Biochemist: The target is Gp51, with this sequence: MSILHSAILDHEQKLIVKDSLIMYVCQLQKQYFRDGGITFKEYETKMKQIEEIAENLNLKDLYKHT

The starting minibinder is: SLRRILEEMLAKTEEFIRALREGGPLVKVAKSFASTARRKAKEAAPLSSDLEQHLMGAANFVIQAAPDHDSLMALGRAVKKFLKESLARQ

Predicted complex (target, then binder):
């Protein structure tokens, strides 16, 4: 049962989460590619988790089909 | 093969770094690098998930970092290091 899934968040809340994840991705990319402050494995692990969150909340298609 | 993808991408990464040092137009150089990185990531996908993810991340970052020369140079060095380490394991 996906209690914390799409049924809990409305469209505007999903957009806030999407924007927050995009900002976090930008920070992770800076930490790895620009600063060298994390390892590739740490970067990869976080990126995979972010992708799972986006899939679970159905964030990738919010604007594309309207 | 994976070695060939790594060698071709390393050559592109060295070209990218050279273009930055020679004062090439930053947005055009970044777009050229991103295009090649995305193509090589697709080729790498069935062979190495790490390589695919690294190159896709690099392609996305290189566009966002333009036109910041220092960020582009840092990206080039990070990708070059990853590719050389990957070749050493082949």
């Amino acid at each position: 049962m996906s209690i914390l899934h799409s049924a809990i968040l409305d469209h505007e809340q999903k957009l806030i989460v999407k924007d927050s994840l995009i900002m976090y991705v930008c920070q992770l990319q800076k930490q790895y590619f620009r600063d060298g402050g994390i390892t590739f494995k740490e970067y990869e692990t976080k990126m995979k988790q972010i992708e799972e969150i986006a899939e679970n909340l159905n964030l990738k298609d919010l604007y594309k089909h309207t | 093969s994976l070695r060939r993808i790594l060698e071709e991408m390393l050559a592109k990464t060295e070209e990218f770094i050279r273009a930055l040092r020679e004062g090439g137009p930053l947005v055009k150089v970044a777009k050229s690098f991103a295009s090649t990185a995305r193509r090589k990531a697709k080729e790498a996908a069935p062979l190495s998930s790490d390589l695919e993810q690294h190159l896709m991340g690099a392609a996305n970052f290189v566009i966002q970092a333009a036109p910041d020369h220092d960020s582009l140079m840092a990206l080039g060095r990070a990708v070059k290091k990853f590719l050389k380490e990957s070749l050493a394991r082949q």

Structural biologist: All the structures and binding outcomes here are computed predictions, not assay measurements.

Biochemist: What's the likely effect of F61E in the binder?

Structural biologist: Likely a large loss in binding. Phe61, on binder helix 3, lies against the target's Gln29, Lys30, Phe33 and Arg34. Glutamate leaves no reliable binding pose, which suggests that a negative charge near those basic residues cannot replace the ring's packing.

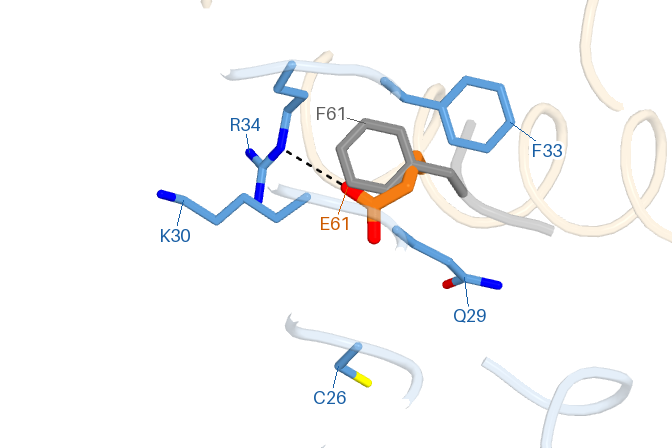
F61E near target Gln29, Lys30, Phe33 and Arg34, with the old side chain gray, the new one orange and target residues blue. Each close-up shows one of several predicted models, with close polar atoms joined by dashes; a bond that most other predictions lack is treated as absent in the text.

Biochemist: If we introduce H54V, G57I and A74E, should we expect improvement?

Structural biologist: No, expect a steep decline, with no convincing pose. In the parent, our best design so far, His54 hydrogen-bonds to target Tyr32 and packs with it, Phe33 and Phe40. Binder Gly57 grazes the target, and Ala74 meets target Arg34. A lost hydrogen bond or crowding at 57 could be responsible.

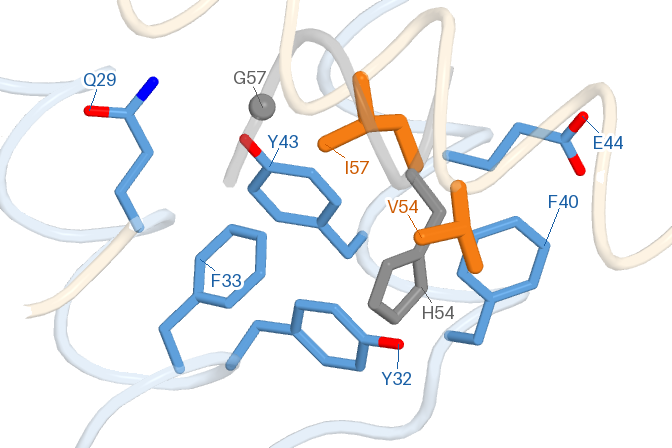
G57I and H54V near target Gln29, Tyr32, Phe33, Phe40 and Tyr43.

Biochemist: Can I order A58F, A74W and F82W without worrying about losing binding?

Structural biologist: No, binding likely drops sharply. Binder Ala58, Ala74 and Phe82 touch target Phe33, Arg34 and Phe40, respectively. Enlarging all three may overfill the interface, though there is no dependable pose to confirm that.

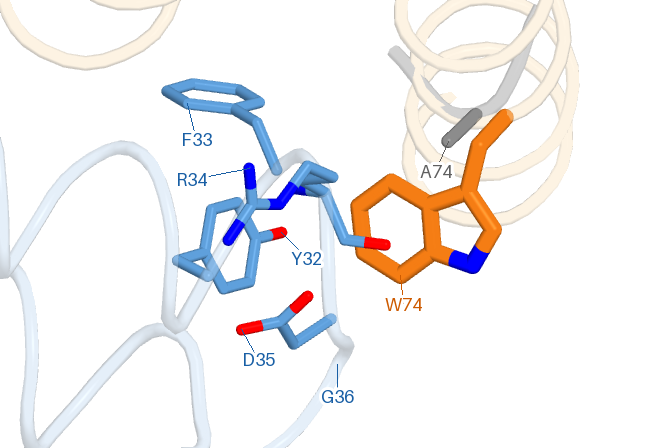
A74W overlaid on the parent's pose, near target Phe33 and Arg34.

Biochemist: I'd appreciate your view: do E43A, D50S and H54V make the binder stick better?

Structural biologist: No, predicted binding is worse. Binder Ser50 replaces Asp50's unfavorable charge pairing with a hydrogen bond to target Glu44, and binder position 43 has no steady contact. Val54 still touches the target's Phe33 and Phe40 but loses Tyr32, which may outweigh the gain.

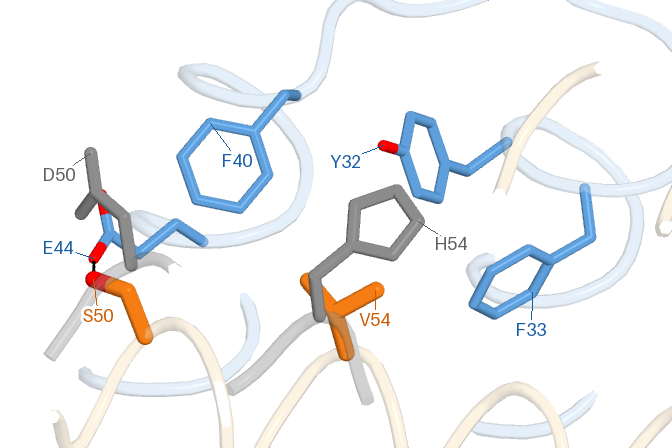
H54V and D50S near target Tyr32, Phe33, Phe40 and Glu44.

Biochemist: Would it bind better or worse after A58L, F61M and F82I?

Structural biologist: Far worse, by prediction, with no settled pose. The binder gives up the rings that meet target Phe33 and Phe40 while adding bulk at 58. Poorer aromatic packing is plausible, but the substitutions can't be separated.

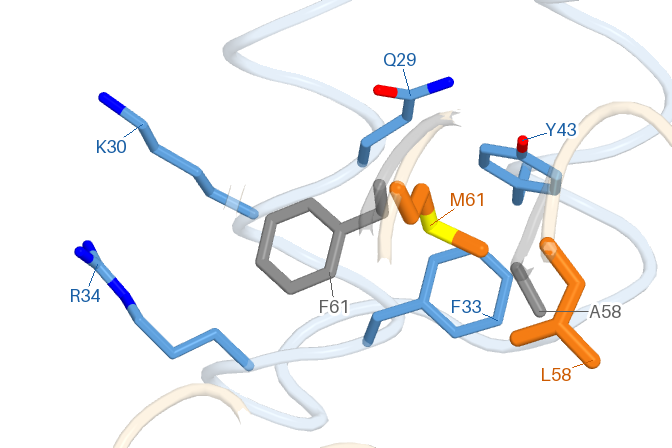
F61M and A58L overlaid on the parent's pose, near target Gln29, Phe33 and Arg34.

Biochemist: Frankly, are Q53I, M56R and K84E bad news for binding?

Structural biologist: No, good news: predicted binding rises, and this becomes the parent. Where binder Met56 has no steady contact, Arg56 forms a salt bridge with target Glu51 and touches Tyr63. Binder position 53 trades the target's Glu44 for its Phe40 and Lys48, and binder Asn60 gains a hydrogen bond to target Gln29. Position 84 stays off the interface, so the gain probably comes from helix 3.

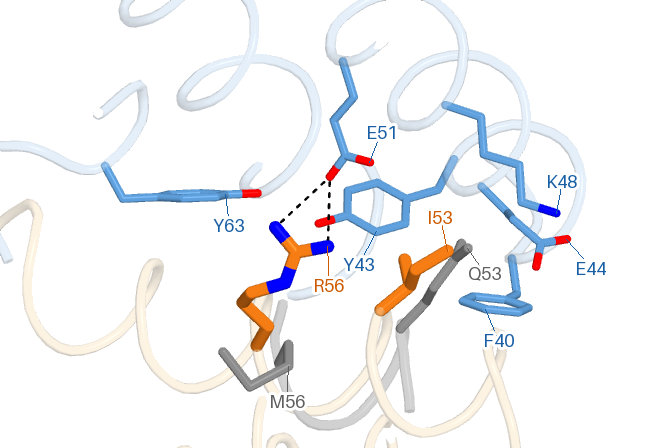
Q53I and M56R near target Phe40, Lys48, Glu51 and Tyr63.

Biochemist: What's the likely effect of A78R?

Structural biologist: Likely no real change, so the parent stays. On binder helix 4, Ala78 touches target Phe33, while arginine reaches Tyr32 instead, apparently an even trade.

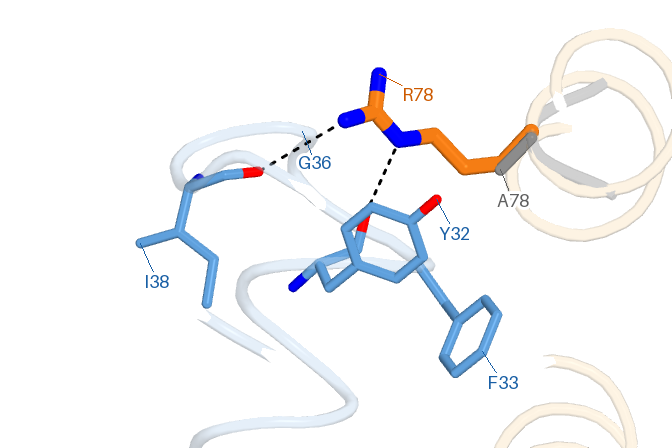
A78R near target Tyr32 and Phe33.

Biochemist: With D50L, G57N and Q64W, should we expect the binder to improve?

Structural biologist: No, expect a large decline and no trustworthy pose. Leucine removes a negative charge near target Glu44, but the design also enlarges binder Gly57, close to target Phe33, and binder Gln64, against target Cys26. Either could crowd helix 3.

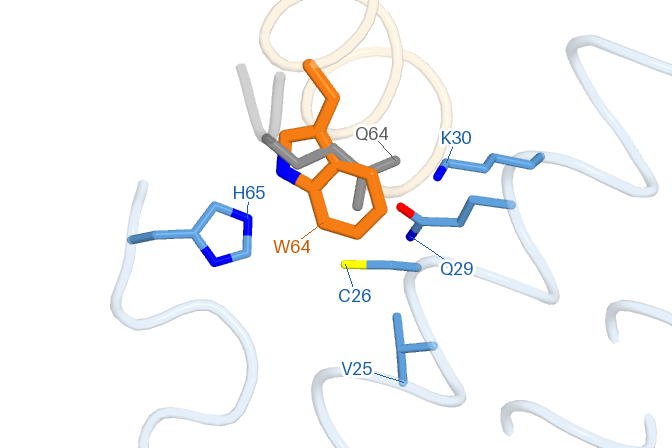
Q64W overlaid on the parent's pose, near target Cys26, Gln29 and His65.

Biochemist: Can I safely order A58Q?

Structural biologist: Yes, binding should improve, making this the parent. Glutamine rests on target Phe33 just as alanine does, while binder Ile53 and Gln64 lose their packing with target Phe40 and Cys26. The contacts don't explain the gain.

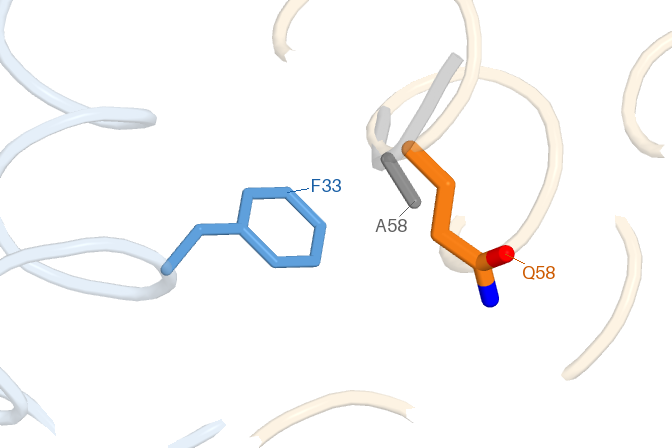
A58Q beside target Phe33.

Biochemist: In your view, does P67S make the binder stick better?

Structural biologist: No, predicted binding stays roughly where it is, and we keep the parent. Neither residue at this binder loop position steadily touches the target, though binder Gln64 regains target Cys26.

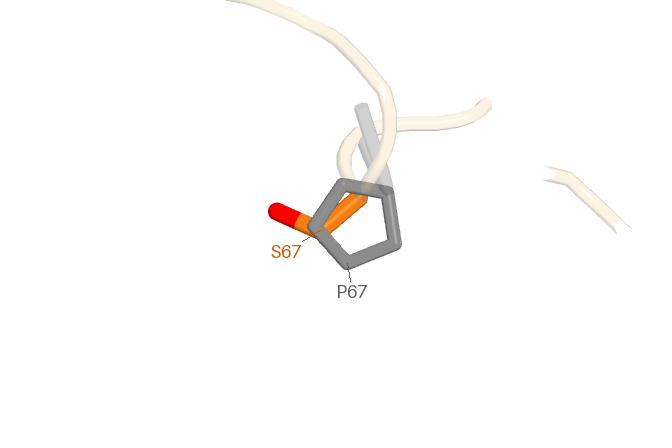
P67S, with no target residue close enough to draw.

Biochemist: Would binding be better or worse after V62A?

Structural biologist: Much worse, the prediction says, with no credible pose. Val62, on binder helix 3, has no steady target contact, so the interface offers no direct explanation.

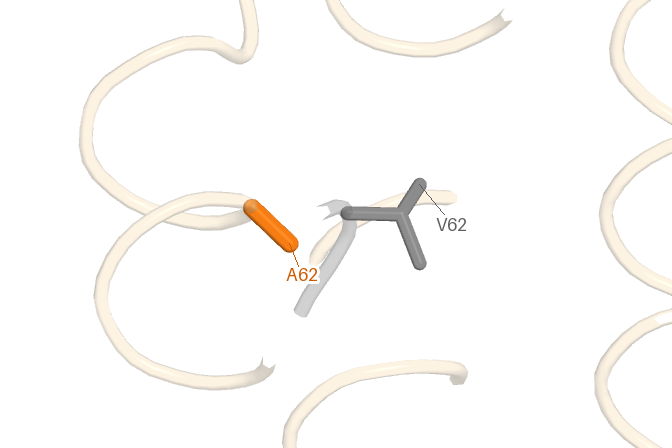
V62A, with no target residue within drawing range.

Biochemist: Are A37L, H54L and Q64S bad news?

Structural biologist: Yes, predicted binding suffers badly, and no clear pose emerges. Binder Ala37 lacks steady contact, and Gln64 only brushes target Cys26. Suspicion falls on Leu54, which cannot make histidine's hydrogen bond to target Tyr32.

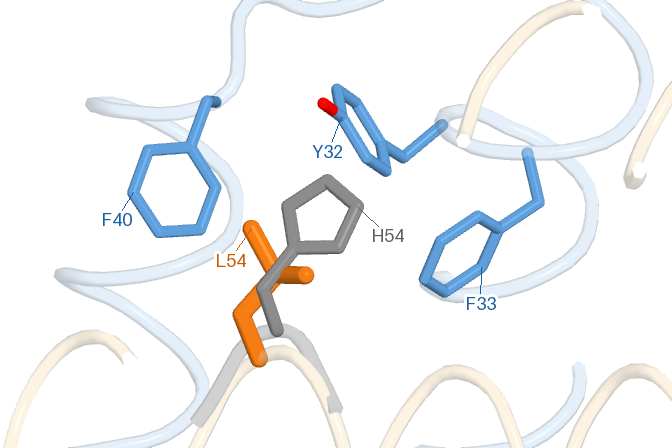
H54L overlaid on the parent's pose, near target Tyr32, Phe33 and Phe40.

Biochemist: What's the likely effect of H54V, N60K and I63S?

Structural biologist: Likely a large loss, leaving the pose uncertain. Binder His54 and Asn60 hydrogen-bond to target Tyr32 and Gln29, whereas Ile63 merely skims target His65. Replacing both polar anchors may unseat helix 3.

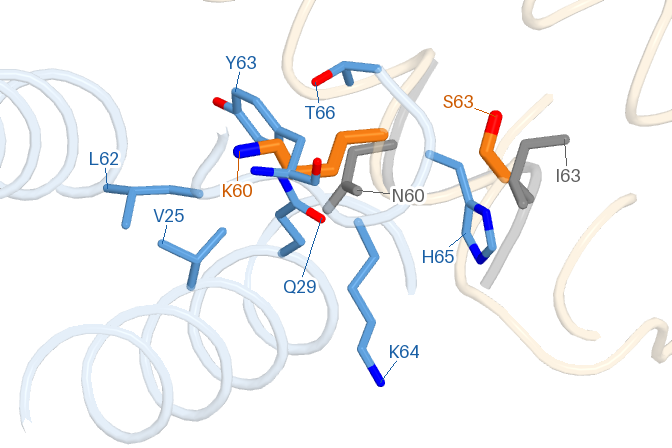
N60K and I63S overlaid on the parent's pose, near target Gln29, Tyr63 and His65.

Biochemist: If we introduce K28E, Q58A and V62A, should we expect improvement?

Structural biologist: Yes, improvement is expected, and this becomes the parent. The restored Ala58 still touches target Phe33, while binder positions 28 and 62 make no steady contact. Binder Ile53 gains target Tyr43, and Arg56 hydrogen-bonds to target Thr66, although Asn60 releases target Gln29. Helix 3 may sit better, but the contacts don't explain why V62A is tolerated here and harmful alone.

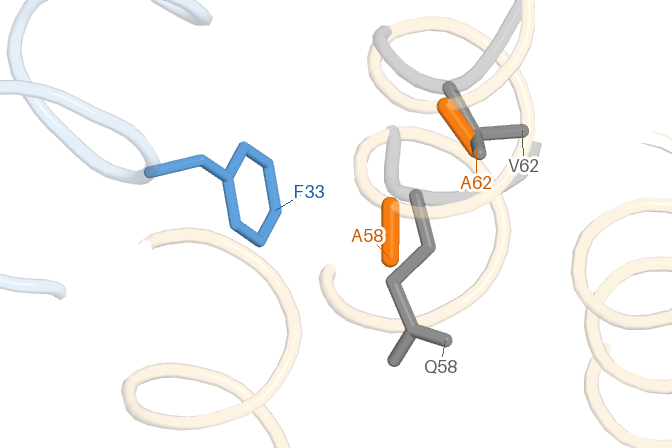
Q58A and V62A with target Phe33.

Biochemist: Can I order H54F, A58I and N60L without losing binding?

Structural biologist: No, binding likely drops, and the pose changes. Binder position 54 keeps the target's Phe33 but loses Tyr32 and Phe40. Both Phe54 and Ile58 make backbone hydrogen bonds to target Gln29, and position 60 leaves target His65 for Met23 and Cys26. The greasier face seems to settle into a poorer arrangement.

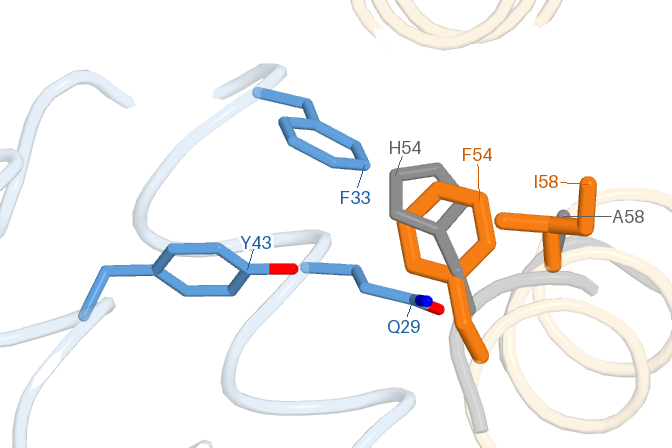
H54F and A58I near target Gln29, Phe33 and Tyr43, with the parent overlaid on the new pose.

Biochemist: Does A58R make the binder stick better?

Structural biologist: No, predicted binding is far worse, without a reliable pose. Binder Ala58 faces target Phe33. Since glutamine fits there, arginine's charge or extra length is the likely problem.

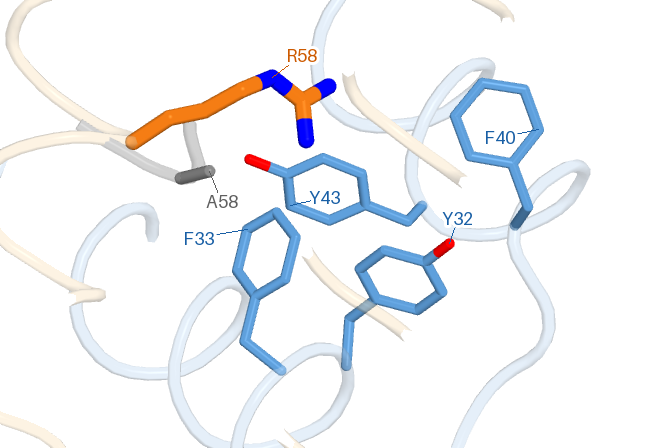
A58R near target Tyr32, Phe33, Phe40 and Tyr43.

Biochemist: Which design is best overall?

Structural biologist: The one carrying K28E, Q53I, M56R, V62A and K84E, predicted to bind far better than the start, with a confidently modelled interface: SLRRILEEMLAKTEEFIRALREGGPLVEVAKSFASTARRKAKEAAPLSSDLEIHLRGAANFAIQAAPDHDSLMALGRAVKKFLEESLARQ

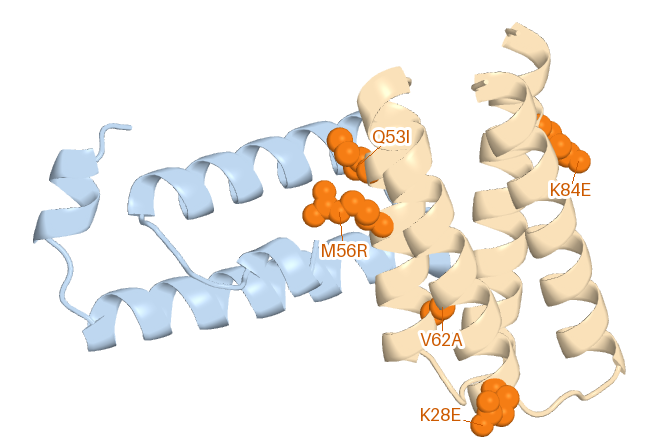
The final complex, with the target pale blue, the binder pale orange and side chains that differ from the start as orange spheres.

Biochemist: So what does this target want from a binder?

Structural biologist: The predictions favor covering the target's Tyr32, Phe33 and Phe40 with helices 3 and 4. On the binder, that means aromatic Phe61 and Phe82, hydrogen-bonding His54, and nonpolar Leu75 and Val79. They also favor hydrophobic Ile53 together with positively charged Arg56, which pairs with target Glu51, and polar Asn60 by target His65. Position 58 suits alanine or glutamine.

They disfavor glutamate at 61, arginine at 58 and V62A on its own. Replacing His54 or enlarging Gly57 or Ala74 also looks risky, though that evidence comes only from combined substitutions.